Scientist: A tryptophan in a loop near the target's C-terminus stands out at this site. The target is an HTH deoR-type domain-containing protein from Enterobacteriaceae, and the binder is an antibody Fv.

Target: MYKSGRLSRLSGRQVTLLNITLAEPSKKYSTAGVAEALGVSDNTARNDLRTLARENLLTEISENDLKTVFKVSWDLN

Starting binder: VH: EVQLVESGGGLVQPGGSLRLSCAASGFSLSTYAIHWVRQAPGKGLEWVAVVKDSIGITNYADSVKGRFTISADTSKNTAYLQMNSLRAEDTAVYYCSRYDDSGGDIKQYWGQGTLVTVSS VL: DIQMTQSPSSLSASVGDRVTITCRASQDIDDYLAWYQQKPGKAPKLLIYSATTLQSGVPSRFSGSRSGTDFTLTISSLQPEDFATYYCQQKDVSRRSSTFGQGTKVEIK

Modelled complex:
Amino acid sequence: MYKSGRLSRLSGRQVTLLNITLAEPSKKYSTAGVAEALGVSDNTARNDLRTLARENLLTEISENDLKTVFKVSWDLN
Amino acid sequence: EVQLVESGGGLVQPGGSLRLSCAASGFSLSTYAIHWVRQAPGKGLEWVAVVKDSIGITNYADSVKGRFTISADTSKNTAYLQMNSLRAEDTAVYYCSRYDDSGGDIKQYWGQGTLVTVSS
Amino acid sequence: DIQMTQSPSSLSASVGDRVTITCRASQDIDDYLAWYQQKPGKAPKLLIYSATTLQSGVPSRFSGSRSGTDFTLTISSLQPEDFATYYCQQKDVSRRSSTFGQGTKVEIK
């Protein structure tokens, strides 16, 4: 089905997460919020978010109180 | 060191075709989007097209839709802009560019540009 | 299609002046707006991204602001090296497209 390339590196859940972020691209996403939205553990949500960030689809941001959030990457658009 | 080098510009008659290349080094095209931006002599900037090969995204400015096709060849680490049905208003310097937002700050890289002249 | 209306198209100013350039988006683009400086014969240089964030290495006399769909680039005290043409750029994340404003040429008075 898929040729070799970056598209085969995303799970169906990770594609779902990407589509959620694209529907509200200005929103910042926390691990806890994504875990709740996807019905997964915090660790799974963190892995999904960081996978998308590694592919330069999201940008990881440190907030003032040492929280980490994610936003749609500038590169994506 | 990140570099982008455009090539393939030249003189072409209206209705003709030309293929521009954007050769990338220092990074993989499979991870980053490549944009084409053009500037007609004495005029402003115009965004033309984007490709992000890893997720199958392409898009075009309305002024070039149906005539231009952007693509990427990751094995050659090169993006292409195939320009068909060229018109005088397509005369411009064509730049390719890339963002890098992985380091907590956004940097942008540009090539030197390649001139396309569409004239009878 | 999102249109960017940039004004003025040109202005004349003296070293030390405060310069203000505006862009208005035809619809909500959140903070997905960038400002660029371009000097003749050179590729554009990114100054500000996400409407208000100064790119590292850009002097602090440059600033960006947003009020709804109105965006402003301000140079608080114009320097000789700031005479250039400035462009805003919107990025339509949903459609994966982009539009530049028509540009503002800042000339020496």

How do they meet?

Colleague: Every structure and binding effect here is computed, and no binder has been made or assayed. Numbering is sequential along each chain. HC and LC mark the binder's heavy and light chains; unprefixed residues are the target's. Both chains surround that tryptophan, W74, while HC K52 forms a salt bridge with D75. Each step is compared with the parent sequence, the best design so far.

Scientist: I'm considering ordering LC R96G, in CDR-L3. Does it bind better or worse?

Colleague: Worse, by prediction. The arginine rests against L76, and with glycine no reliable pose emerges. This position probably needs a side chain to cover that leucine.

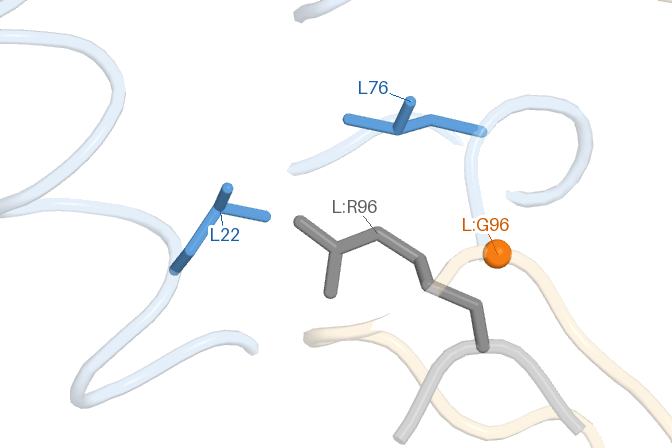
LC R96G near L22 and L76, with the old side chain gray, the new one orange and target residues blue. Dashes in these pictures mark polar contacts in a single prediction; the text follows the consensus of the predictions, so the two can differ.

Scientist: Is HC S54L, in CDR-H2, better, worse or the same?

Colleague: About the same, as modelled. Serine only grazes R6 and L7, whereas leucine packs against L7 and E55. Elsewhere HC D101 gains contact with T59 and LC Y49 leaves W74, so gains and losses may cancel.

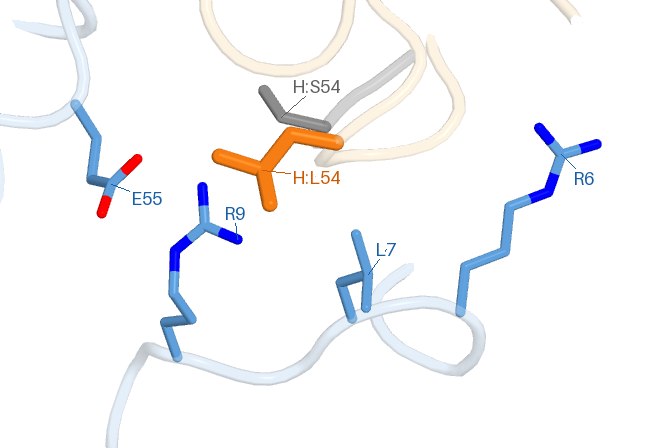
HC S54L near R6, L7, R9 and E55.

Scientist: Briefly, what does HC K52S + HC Y99L + LC Y49L do?

Colleague: It erodes predicted binding, leaving the docking uncertain. Serine cannot make the D75 salt bridge, and both replaced tyrosines, in CDR-H3 and the framework, lie against W74. Any of these could be responsible.

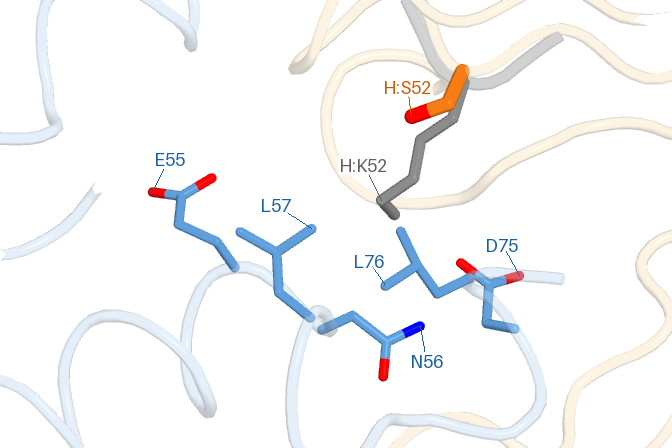
HC K52S overlaid on the parent's pose, near L57, D75 and L76.

Scientist: Would HC G56I + LC Y32V + LC V93Q be worth keeping?

Colleague: No, predicted binding declines, and the binder finds no dependable placement. LC Y32, in CDR-L1, hydrogen-bonds to P25's backbone and packs against P25, K71 and W74; valine lacks its reach and hydroxyl. LC V93 touches P25 and N77, while HC G56 has no steady partner. The effects can't be separated.

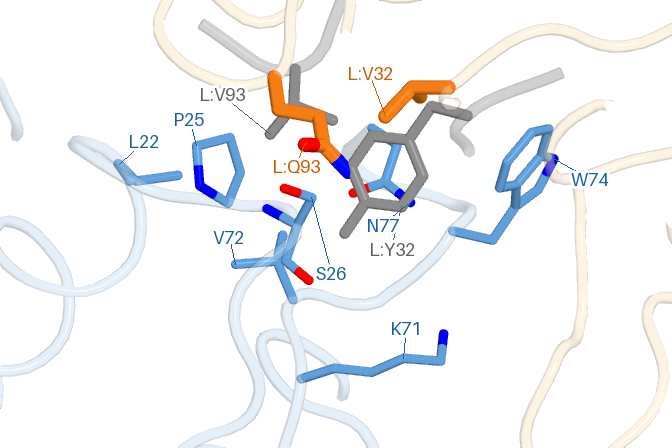
LC Y32V + LC V93Q near P25, W74 and N77.

Scientist: What would you expect from LC Y32D + LC V93A?

Colleague: Weaker binding, likely, again without a trustworthy pose. Both side chains shrink, which may leave P25 and W74 poorly covered.

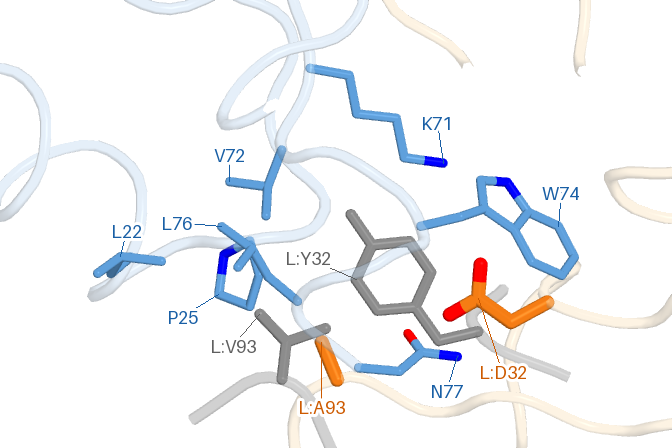
LC Y32D + LC V93A near P25, W74 and N77.

Scientist: Should I order HC K52R + LC Y32R + LC D92R?

Colleague: Yes, predicted binding improves, and this becomes the parent sequence. HC R52 keeps the D75 salt bridge and adds hydrogen bonds to the backbones of E55, N56 and D75. LC R32 gives up P25, stays against W74, and bonds to the backbones of S73, W74 and L76. LC R92 has no steady contact. Arginine can donate to several carbonyls at once, which plausibly suits these loops, though no single change can be credited.

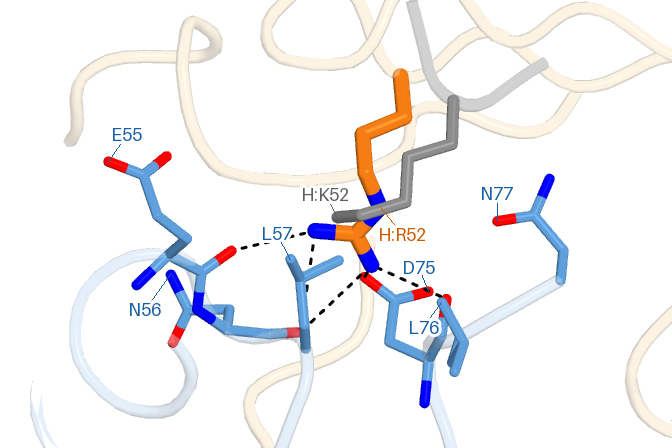
HC K52R near E55, N56, L57 and D75.

Scientist: How does HC Y99H + HC I106V, both in CDR-H3, compare?

Colleague: It is predicted to be worse. Histidine keeps the tyrosine's D75 contact but loses W74, while valine still reaches W74. Thinner nonpolar cover on the tryptophan may be the cost. HC T31 also loses a hydrogen bond to N56.

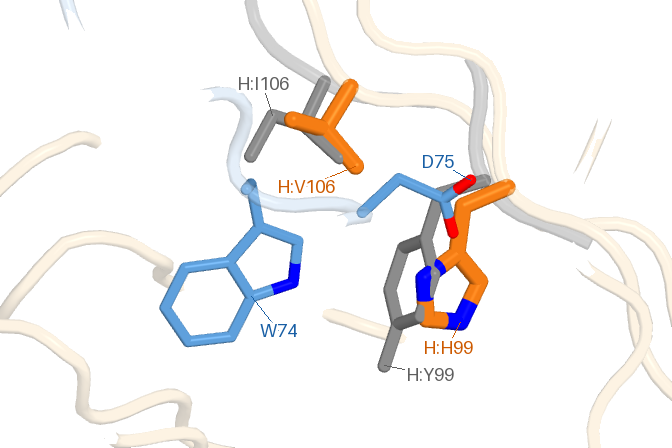
HC Y99H + HC I106V near W74 and D75.

Scientist: How does HC I55P + HC G56A affect binding?

Colleague: It weakens predicted binding greatly, and no convincing pose remains. In the parent sequence, HC I55 packs against L7 and L57, and HC G56's backbone bonds to R6. Both replacements restrict the backbone and may distort CDR-H2.

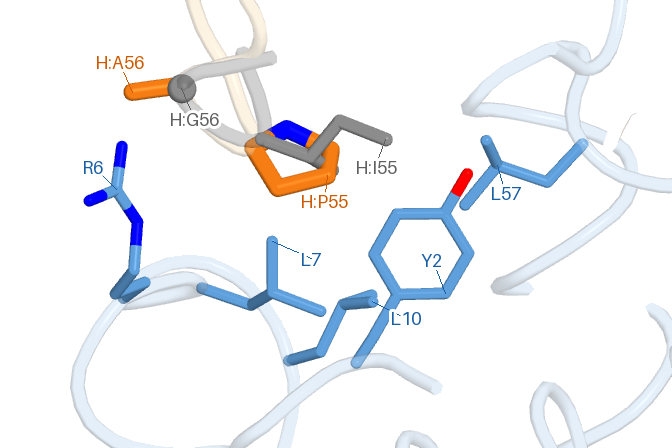
HC I55P + HC G56A overlaid on the parent's pose, near R6, L7 and L57.

Scientist: Is HC Y32F + LC D30G + LC S94T worth adopting?

Colleague: No, modelled binding drops. Phenylalanine in CDR-H1 keeps the N56 contact, glycine loses P25, and threonine merely brushes L22. Hydrogen bonds to N56, R6 and L76 disappear at unchanged positions, with no clear culprit.

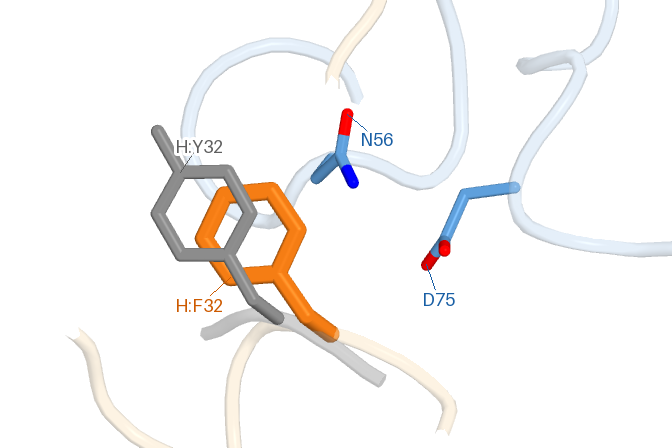
HC Y32F near N56 and D75.

Scientist: What do you expect of HC D53P + LC D30G?

Colleague: Stronger binding, probably, so both carry forward. Neither new residue has a steady target contact, and LC position 30 again lets go of P25. However, HC S54 gains hydrogen bonds to S8 and E55, and HC I57 meets L7, while the R6 bond goes. Proline may shape CDR-H2 favorably, but its effect isn't isolated.

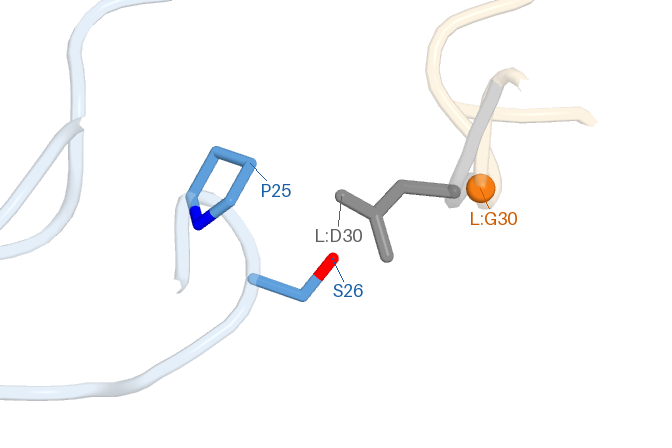
LC D30G near P25 and S26.

Scientist: Would HC I55L + LC R32Y bind better or worse?

Colleague: Worse, the predictions say. Leucine retains L7, L10 and L57 and adds E55. Tyrosine still lies against W74, but trades arginine's backbone bonds to S73, W74 and L76 for one to P25. That trade is a plausible cause, although bonds to S8 and S26 also vanish.

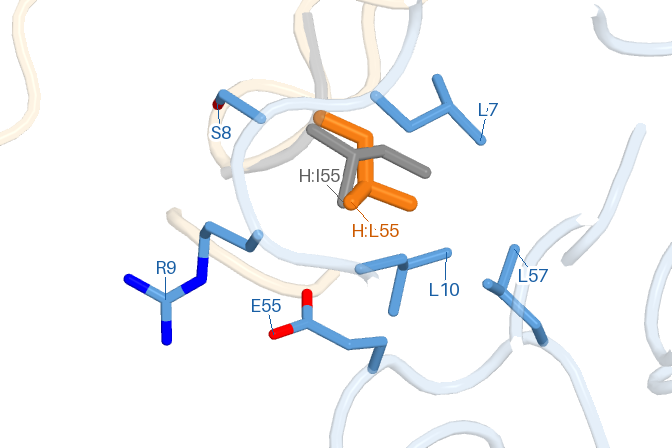
HC I55L near L7, L10, E55 and L57.

Scientist: Where does HC H35L + HC I57V + HC D101S fall?

Colleague: Far below the parent sequence in predicted binding. HC D101, in CDR-H3, hydrogen-bonds to T59, S73 and W74's backbone, whereas serine scarcely reaches T59. Valine keeps Y2 but loses L7, and position 35 makes only glancing contact either way. Losing the aspartate's network is the likeliest explanation.

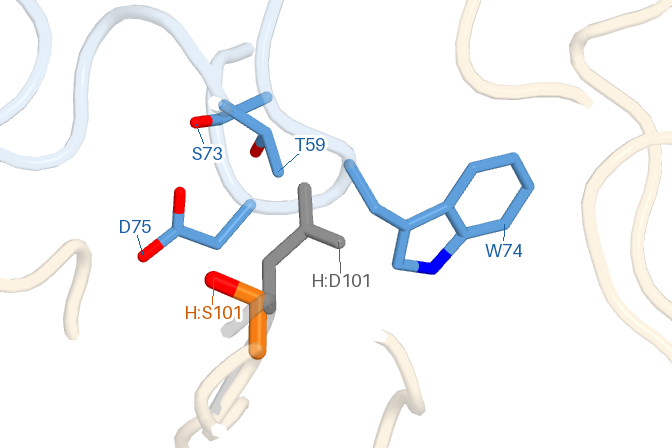
HC D101S near T59, S73 and W74.

Scientist: What does LC R96F do?

Colleague: It boosts predicted binding and joins the parent sequence. Arginine by now touches Y2 and N77; phenylalanine packs against Y2, L22 and L76. An aromatic ring seems well matched to this hydrophobic patch, consistent with glycine faring poorly here. CDR-H2 also shifts, leaving L7 and S8 and gaining hydrogen bonds with Y2 and R9.

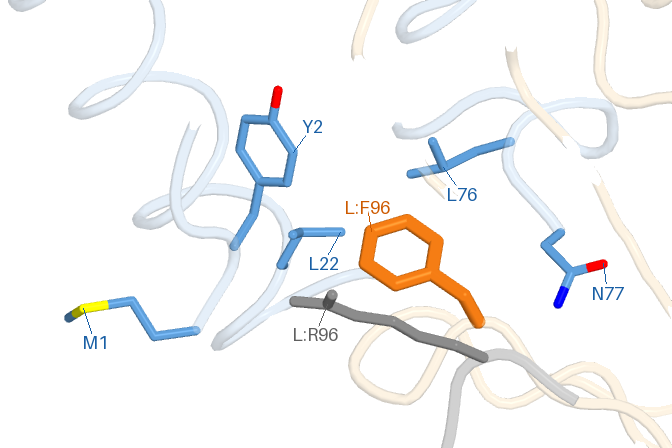
LC R96F near Y2, L22 and L76.

Scientist: Would HC Y99V + HC S102K earn a place?

Colleague: Yes, computed binding improves, and both are kept. Valine holds the tyrosine's W74 and D75 contacts, so an aromatic ring appears unnecessary. Lysine, like serine, only skims T59. The backbones of HC A33 and HC G103 gain bonds to D75 and T59 respectively, while HC D101 loses one to T59. Either change could drive the gain.

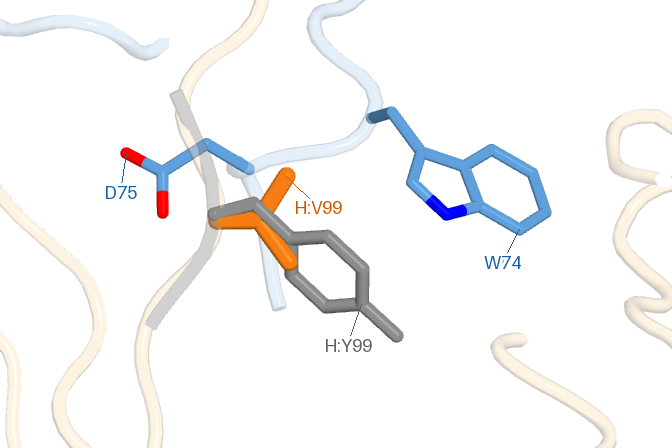
HC Y99V near W74 and D75.

Scientist: What should I expect from HC T31W + HC Y32V + HC A33R?

Colleague: Much weaker binding, likely, with no credible pose. This stretch of CDR-H1 lies close against E55, N56, D75 and N77, with hydrogen bonds to N56 and D75. Tryptophan and arginine may be too bulky to fit.

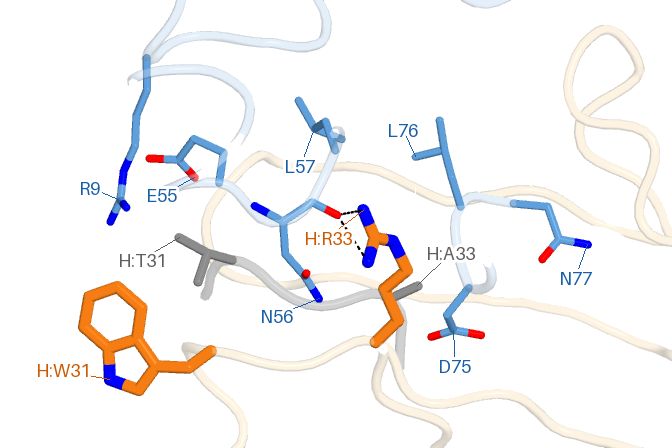
HC A33R + HC T31W near E55, N56, D75 and N77.

Scientist: I'm weighing HC I55Y + HC G104S. Better or worse?

Colleague: Worse, as modelled. Tyrosine keeps L10, reaches L7 and R9, and bonds to E55, but abandons Y2 and L57. HC R52 and HC S54 lose hydrogen bonds, suggesting the ring displaces the loop. Serine loses glycine's faint T59 contact.

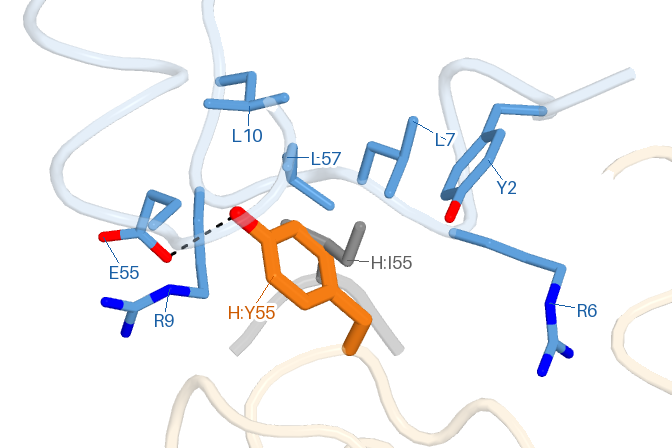
HC I55Y near Y2, L10, E55 and L57.

Scientist: Is HC T31H + HC G104L better, worse or level?

Colleague: The prediction is worse. Histidine swaps threonine's side-chain bond to N56 for one to E55, and leucine finds no steady partner. CDR-H2 also loses its bonds to Y2 and R9, which a new salt bridge from HC D101 to K71 apparently doesn't offset.

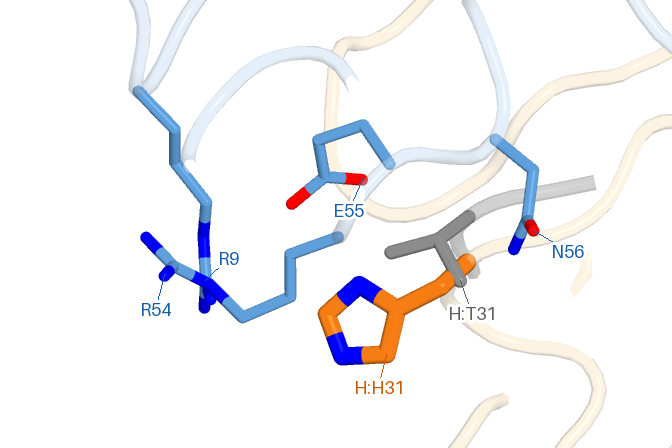
HC T31H near E55 and N56.

Scientist: What does HC T31Q + HC I55H do to binding?

Colleague: It lowers predicted binding. Both new side chains bond to E55, but glutamine drops the side-chain bond to N56, and histidine leaves Y2 and L10. HC S54 loses its bonds to R9 and E55, so the newcomers may just displace better contacts.

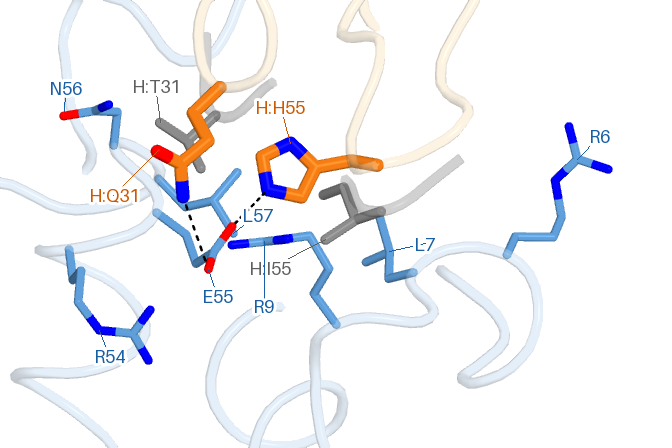
HC I55H + HC T31Q near R9, E55, N56 and L57.

Scientist: Which design comes out best overall?

Colleague: The one carrying HC K52R + HC D53P + HC Y99V + HC S102K + LC D30G + LC Y32R + LC D92R + LC R96F. It is predicted to bind far better than the start, with a confidently modelled interface.

Final binder: VH: EVQLVESGGGLVQPGGSLRLSCAASGFSLSTYAIHWVRQAPGKGLEWVAVVRPSIGITNYADSVKGRFTISADTSKNTAYLQMNSLRAEDTAVYYCSRVDDKGGDIKQYWGQGTLVTVSS VL: DIQMTQSPSSLSASVGDRVTITCRASQDIGDRLAWYQQKPGKAPKLLIYSATTLQSGVPSRFSGSRSGTDFTLTISSLQPEDFATYYCQQKRVSRFSSTFGQGTKVEIK

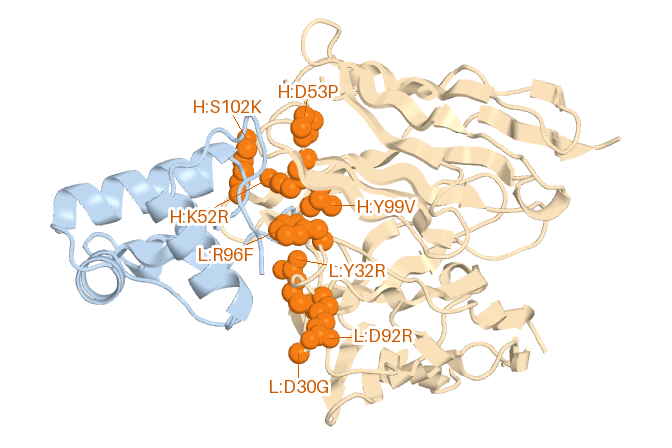
The whole final complex, with the target pale blue, the binder pale orange and side chains that differ from the start as orange spheres.

Scientist: So what does this target want from a binder?

Colleague: The predictions favor nonpolar cover around W74, from HC V99, HC I106, LC A34 and LC Y49, with LC R32 alongside bonding to the target's backbone. They favor arginine at HC 52 for D75 and nearby carbonyls, aspartate at HC 101 for the stretch around T59, S73 and W74, and small residues at HC 31 and 33, with threonine bonding to N56. The hydrophobic patches suit phenylalanine at LC 96, against Y2, L22 and L76, and isoleucine at HC 55, against Y2, L10 and L57.

They disfavor stripping the side chain from LC 96. More tentatively, since those changes come in groups, avoid shortening HC 52, HC 101 or LC 32, crowding CDR-H1, and trading established contacts at HC 31 or 55 for a bond to E55.